# A minibinder for the molybdopterin synthase sulfur carrier subunit

The starting design is a helical minibinder of 94 residues that rests mainly through its fifth helix on the molybdopterin synthase sulfur carrier subunit from Gammaproteobacteria. All structures and binding effects here come from computation, not measurement.

Target: MRKRAGKAETGVHKDNSITILFFAKLRDELGVAEYQMAVDDELQSISDVKERLVSQGVQWQNSLADSGVMCAVNQEMVADDAKVKSGDEVAFFPPVTGG

Starting binder: PSPEELIKELAKEIEKVIESLSPEMKEEFKELREKYEKKEGLKAYEEVVEKLVKDPIMQKGFEKIKKEAPGDPKEFKIMFQGLLLEVIKELLSQ

The predicted pose of the binder on its target:
């Protein structure tokens, strides 16, 4: 019997990471619904999170460079200068009215 | 859930979106809150909710979210907050 490990793992939470969720067509375009990111001294805001994701390659850049991409932290809408900390859940999704 | 419970839940989501708005937009909603003091807080937002529900852009966006996030309550809730933010910004920018 085999178990599929779908997400970043198990056990005790590391105090040095955030969980990033992608909704709607961002999830489809990236092929990723959930992404775990390590937090360090240089990762302080949503802008920093976006920069790291975009740096991973052209696929990420194309999906996330749209100025209309919306963001929530712990299920509340935020702006790009919002702070993040270890244990936060960050969601990115396209604007609903934009299309 | 009863209609009153749905309105209260919707009002809470609107309040969360308002708190994420710019200081200028928060000032616009401050007058509404003062008009409907603590005892009428949910009623004040009920008036805003009623106007938003009838907004054609809001109705179209709601249907789009239902198609794009049908099985995940968290995704639906968060994207609905995004729709509210988009519509509220348009309404307040006039």
């Amino acid at each position: 019997m085999r178990k599929r490990a779908g997400k970043a793992e198990t056990g005790v939470h590391k105090d040095n990471s955030i969980t990033i969720l992608f909704f709607a067509k961002l999830r489809d375009e990236l092929g990723v619904a959930e992404y775990q990111m390590a937090v360090d001294d240089e990762l302080q805001s949503i802008s920093d999170v976006k920069e790291r994701l975009v740096s991973q390659g052209v696929q990420w850049q194309n999906s996330l460079a749209d100025s209309g991409v919306m963001c929530a932290v712990n299920q509340e809408m935020v702006a790009d200068d919002a702070k993040v900390k270890s244990g936060d859940e960050v969601a990115f999704f396209p604007p609903v009215t934009g299309g | 859930p009863s209609p009153e419970e749905l309105i209260k839940e919707l009002a809470k989501e609107i309040e969360k979106v308002i708190e994420s708005l710019s200081p200028e937009m928060k000032e616009e909603f401050k007058e509404l809150r003062e008009k409907y003091e603590k005892k009428e807080g949910l009623k004040a937002y009920e008036e805003v909710v009623e106007k938003l529900v009838k907004d054609p852009i809001m109705q179209k966006g709601f249907e789009k979210i239902k198609k794009e996030a049908p099985g995940d309550p968290k995704e639906f809730k968060i994207m609905f907050q995004g729709l509210l933010l988009e519509v509220i910004k348009e309404l307040l920018s006039q």

Binder I78 and M79 cover target F23 and F93. Nearby, binder K74 and E75 form salt bridges with target E89 and R27, respectively. Binder K64, I65, L83 and E86 gather around the loop carrying target V96.

Every change is made in the binder, and each mutant is compared with the parent sequence, the best design so far.

## Helices 4 and 5 at the interface

Q: Is the K64L, M79Y mutant a better binder than the parent sequence?

A: No, it is predicted to be far poorer. In the parent, K64 hydrogen-bonds to the backbone of target V96, and M79 lies against target F23, A24 and F93. Leucine cannot make that bond, and tyrosine may be too bulky. The mutant has no reliable placement, and neither change can be singled out.

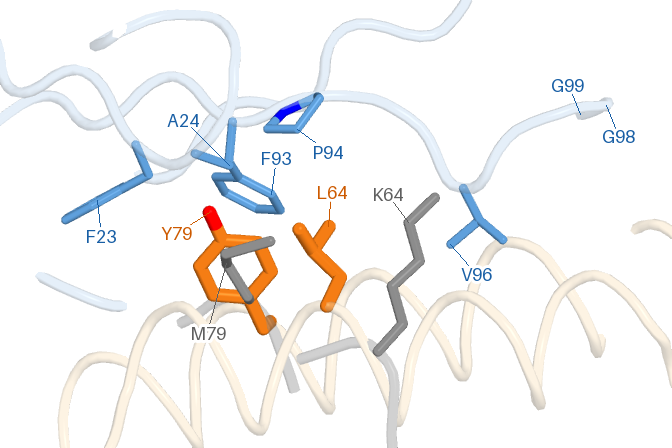
M79Y and K64L near target F23, F93 and V96, with old side chains gray, new ones orange and target residues blue. These views use one predicted model apiece and draw its polar contacts as dashes; only those that persist from model to model count as bonds in the text.

Q: What verdict would you give I78A with L83D?

A: Strongly unfavourable; predicted binding drops. I78 normally contacts target F23, Q75 and F93, while L83 meets target V96. Shrinking one hydrophobic side chain and charging the other probably spoils this packing, and no dependable complex emerges.

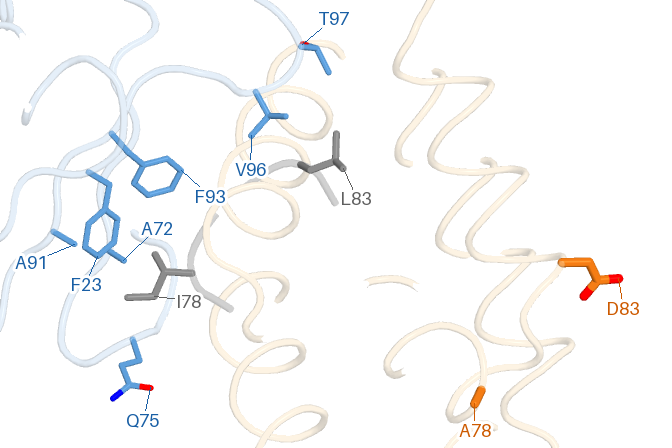
I78A and L83D, overlaid on the parent's pose, near target F23, Q75, F93 and V96.

Q: Does E75D give the target a stronger partner?

A: No, a much weaker one is predicted, with an uncertain pose. E75 touches target F23, hydrogen-bonds to the backbone of target A24 and pairs with target R27. Aspartate keeps the charge but is a carbon shorter, suggesting that reach matters.

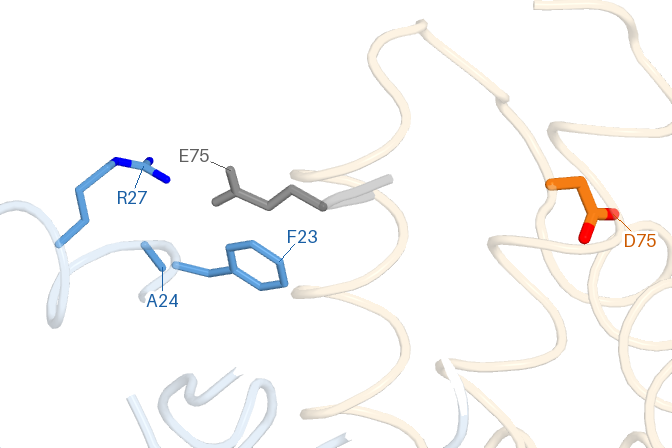
E75D, overlaid on the parent's pose, beside target F23, A24 and R27.

Q: After E75D and K77P, does binding go down?

A: Yes, computed binding falls steeply, and the binder cannot be placed reliably. Proline cannot supply K77's hydrogen bond to target Q75 and may distort helix 5. However, E75D alone already does great harm, so proline's share is unknown.

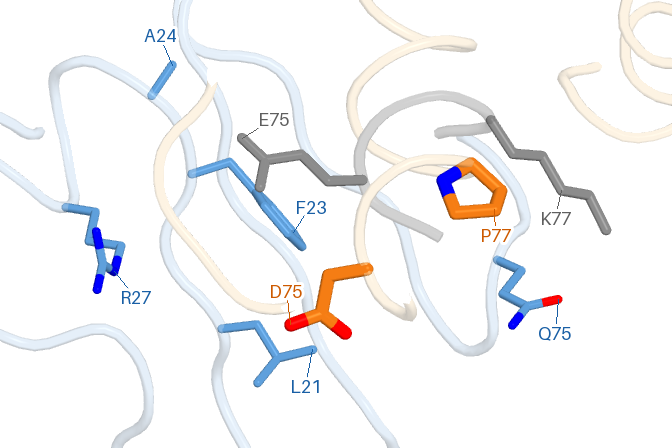
E75D and K77P near target F23, A24, R27 and Q75.

## The interface rim and the helices behind it

Q: Is M25Q a better binder than the parent sequence?

A: Yes, it is predicted to be better, and the change is kept. M25, in helix 2, has no lasting target contact, whereas glutamine just grazes target A79. Binder E68 also settles against target A24. A polar side chain may suit this rim, though so faint a touch explains little.

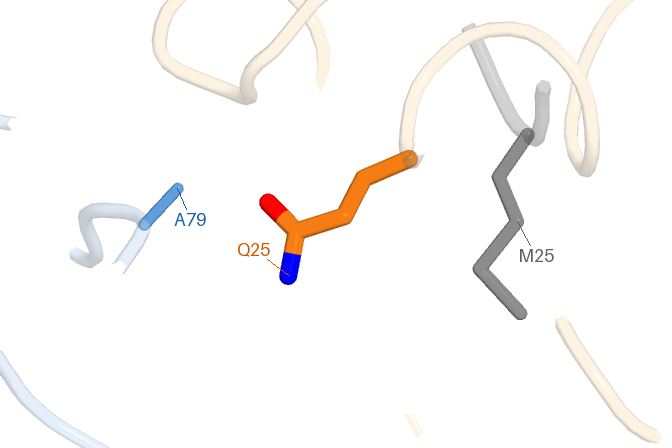
M25Q beside target A79, with the old binder overlaid on the new pose.

Q: What is the verdict on E75L?

A: Unfavourable; modelled binding falls sharply. Leucine still meets target F23 but loses the salt bridge to target R27. Binder E68 also loses target A24 and R27, and binder M79 loses target F23, although binder K64 gains packing against target V96. Together with E75D, this suggests that the position needs both charge and length.

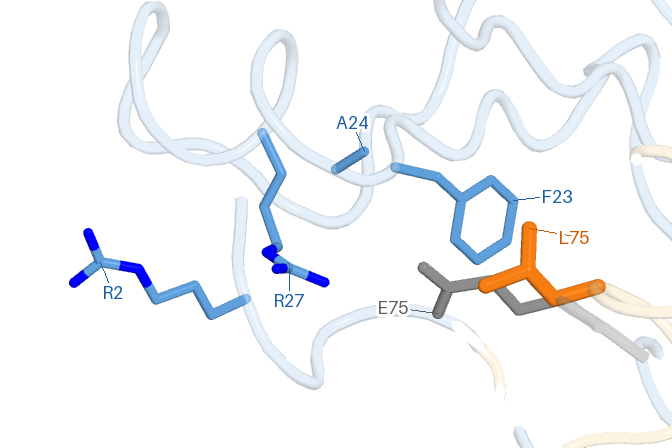
E75L near target F23, A24 and R27.

Q: Do A44G and L52I give the target a stronger partner?

A: Yes, a stronger one is predicted, and both changes enter the parent sequence. Neither helix 3 position contacts the target steadily, before or after. Elsewhere, binder S20 gains packing against target V78, and binder K64 against target V96. The helices may settle differently, but the contacts do not reveal how.

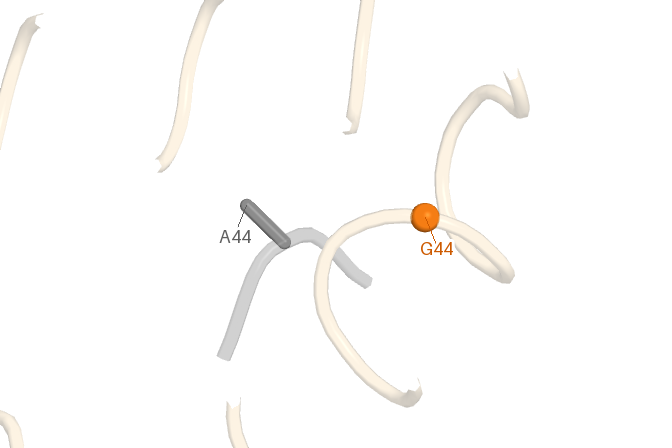
A44G, with the old binder overlaid on the new pose and no target residue close enough to draw.

Q: With K74Q and L83D, does binding decline?

A: Yes, predicted binding declines greatly, leaving no trustworthy pose. K74 rests against target Q75 and forms a salt bridge with target E89, which neutral glutamine cannot reproduce. L83D again puts charge where leucine met target V96. Either could be responsible.

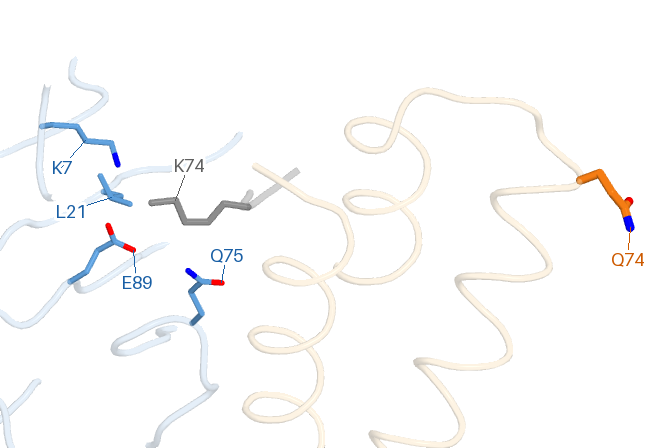
K74Q, overlaid on the parent's pose, near target L21, Q75 and E89.

## The target's C-terminal loop and neighbouring strands

Q: Does E86D make a better binder than the parent sequence?

A: No, the prediction is poorer. E86 lies against target M70, P95, V96 and T97, hydrogen-bonding to the backbones of the last two and to the threonine side chain. Aspartate retains only the bond to target V96 and packing against target T97, probably because it is shorter. A new bond from binder Q81 to the backbone of target M77 does not compensate.

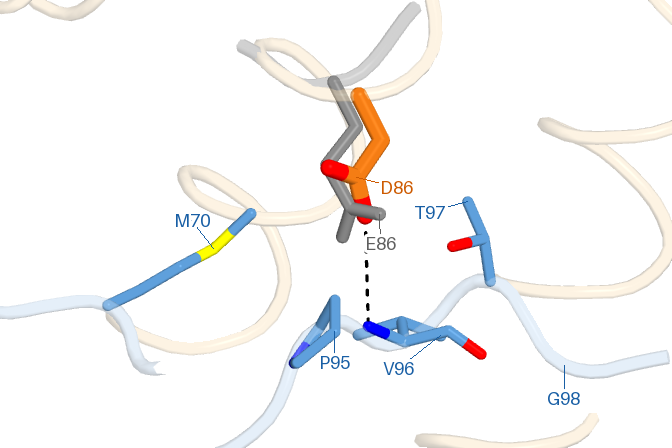
E86D among target M70, P95, V96 and T97.

Q: How would you judge I57R with L85M?

A: Neutral; computed binding is about flat, so the parent stays. Arginine contacts target T97 as isoleucine does. Methionine sits more fully against target M70 and M77, which leucine only brushes. Meanwhile, binder S20 and K64 lose their packing against target V78 and V96, perhaps cancelling any gain.

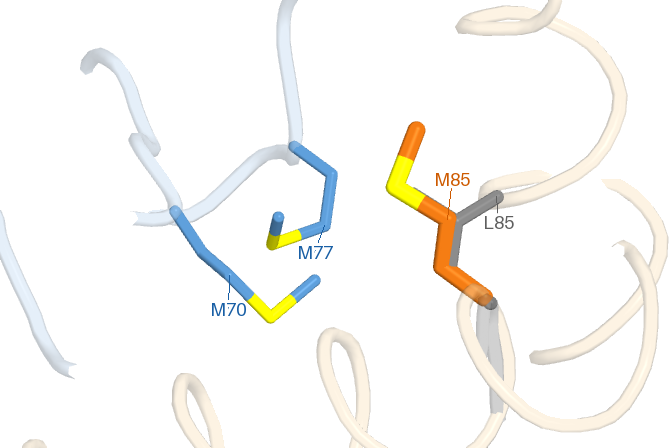
L85M beside target M70 and M77.

Q: Does the target gain a stronger partner from K64L and E86K?

A: No, a far weaker one is expected, with no convincing docked arrangement. Both original side chains hydrogen-bond to the backbone of target V96, and E86 also holds target T97. Leucine has no polar group, and lysine replaces a hydrogen-bond acceptor with a donor, so the loop probably loses its anchors.

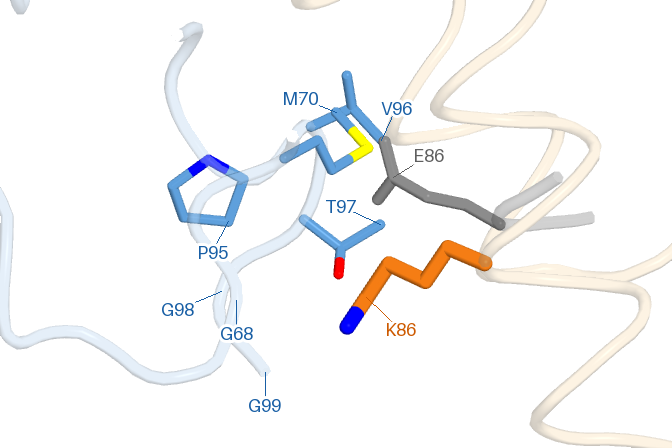
E86K near target M70, P95, V96 and T97.

Q: After K74L and M79K, does binding fall?

A: Yes, it falls a long way in the prediction, and the pose becomes doubtful. K74L removes the charge that pairs with target E89. M79K introduces charge where methionine covered target F23, A24 and F93. Both look costly, but their effects cannot be separated.

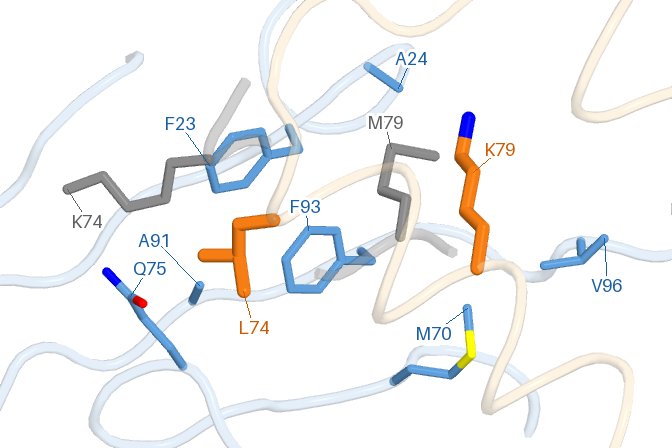
K74L and M79K near target F23, A24, Q75 and F93.

Q: Is the L42P, I57L mutant a better binder than the parent sequence?

A: Yes, it is modelled as better, and both changes carry forward. Position 42 has no steady target contact with either side chain, and L57 meets target T97 as I57 does. Binder Q81 gains a hydrogen bond to the backbone of target M77. That may help, although the poorer E86D mutant has it too.

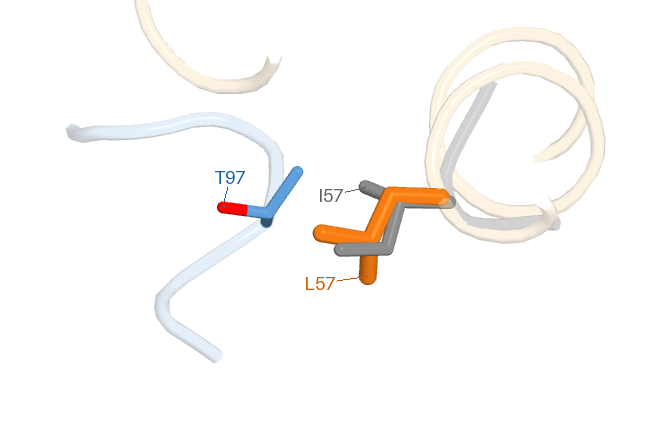
I57L beside target T97.

## The binding face and its scaffold

Q: What verdict do I7E and E40H earn?

A: Very unfavourable; predicted binding drops and no reliable complex forms. Neither original residue touches the target steadily, so contacts do not explain this. Replacing hydrophobic I7 with a charge might disturb the binder's own fold.

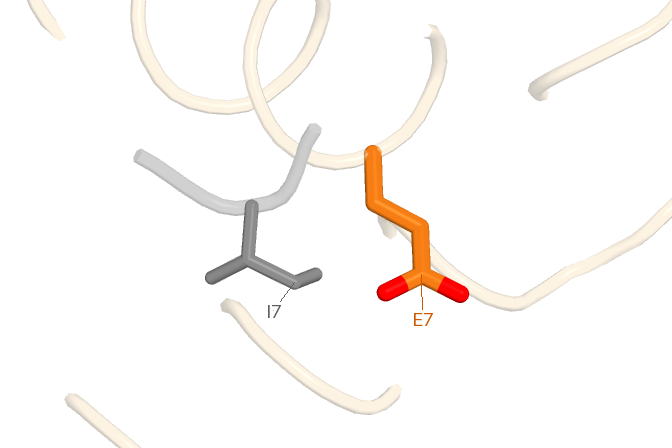
I7E, overlaid on the parent's pose, with no target residue close enough to draw.

Q: Do K77E and M79L offer the target a stronger partner?

A: No, the computed partner is much weaker, and its placement is unresolved. K77 only skims target Q75, while M79 nestles among target F23, A24, F93 and V96. Branched leucine may fit worse than flexible methionine, but the charge reversal could also contribute.

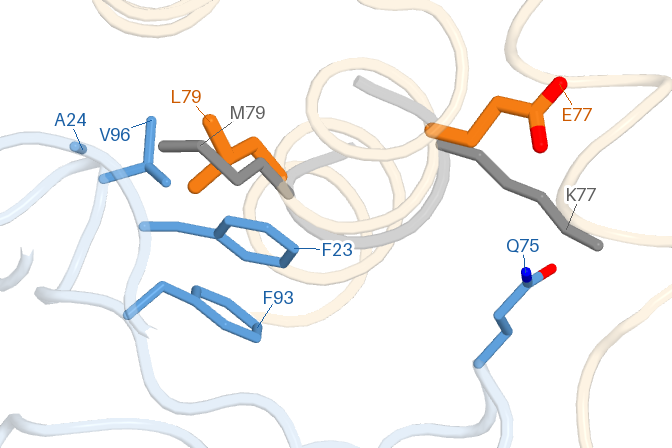
M79L and K77E near target F23, A24, Q75, F93 and V96.

Q: Does binding go down after K8E?

A: No, predicted binding stays roughly level, and the parent is retained. Neither side chain at this helix 1 position keeps contact with the target, which probably explains why either charge is tolerated.

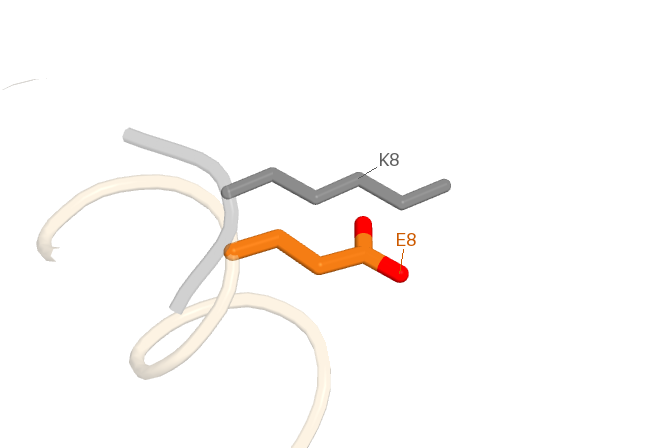
K8E, with no target residue close enough to draw.

## The whole interface

The best design carries M25Q, L42P, A44G, L52I and I57L, and is predicted to bind far better than the start.

Final binder: PSPEELIKELAKEIEKVIESLSPEQKEEFKELREKYEKKEGPKGYEEVVEKIVKDPLMQKGFEKIKKEAPGDPKEFKIMFQGLLLEVIKELLSQ

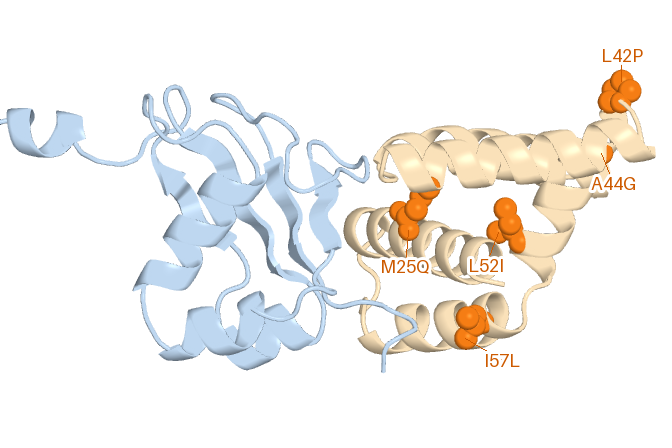
The final complex, with the target pale blue, the binder pale orange and side chains that differ from the start as orange spheres.

The predictions favour keeping helix 5 intact, with hydrophobic I78 and M79 over target F23 and F93, and L83 against target V96. The clearest evidence supports glutamate at binder positions 75 and 86, long enough to reach target R27 and the target's V96–T97 backbone, respectively. Lysines at binder positions 74 and 64 appear to suit target E89 and V96, though they, like the hydrophobic residues, are tested only in paired changes.

The predicted gains come from the rim and supporting helices. The changes to avoid are shortening either glutamate or removing its negative charge and, less certainly, shrinking, reshaping or charging the hydrophobic centre, or putting proline into helix 5.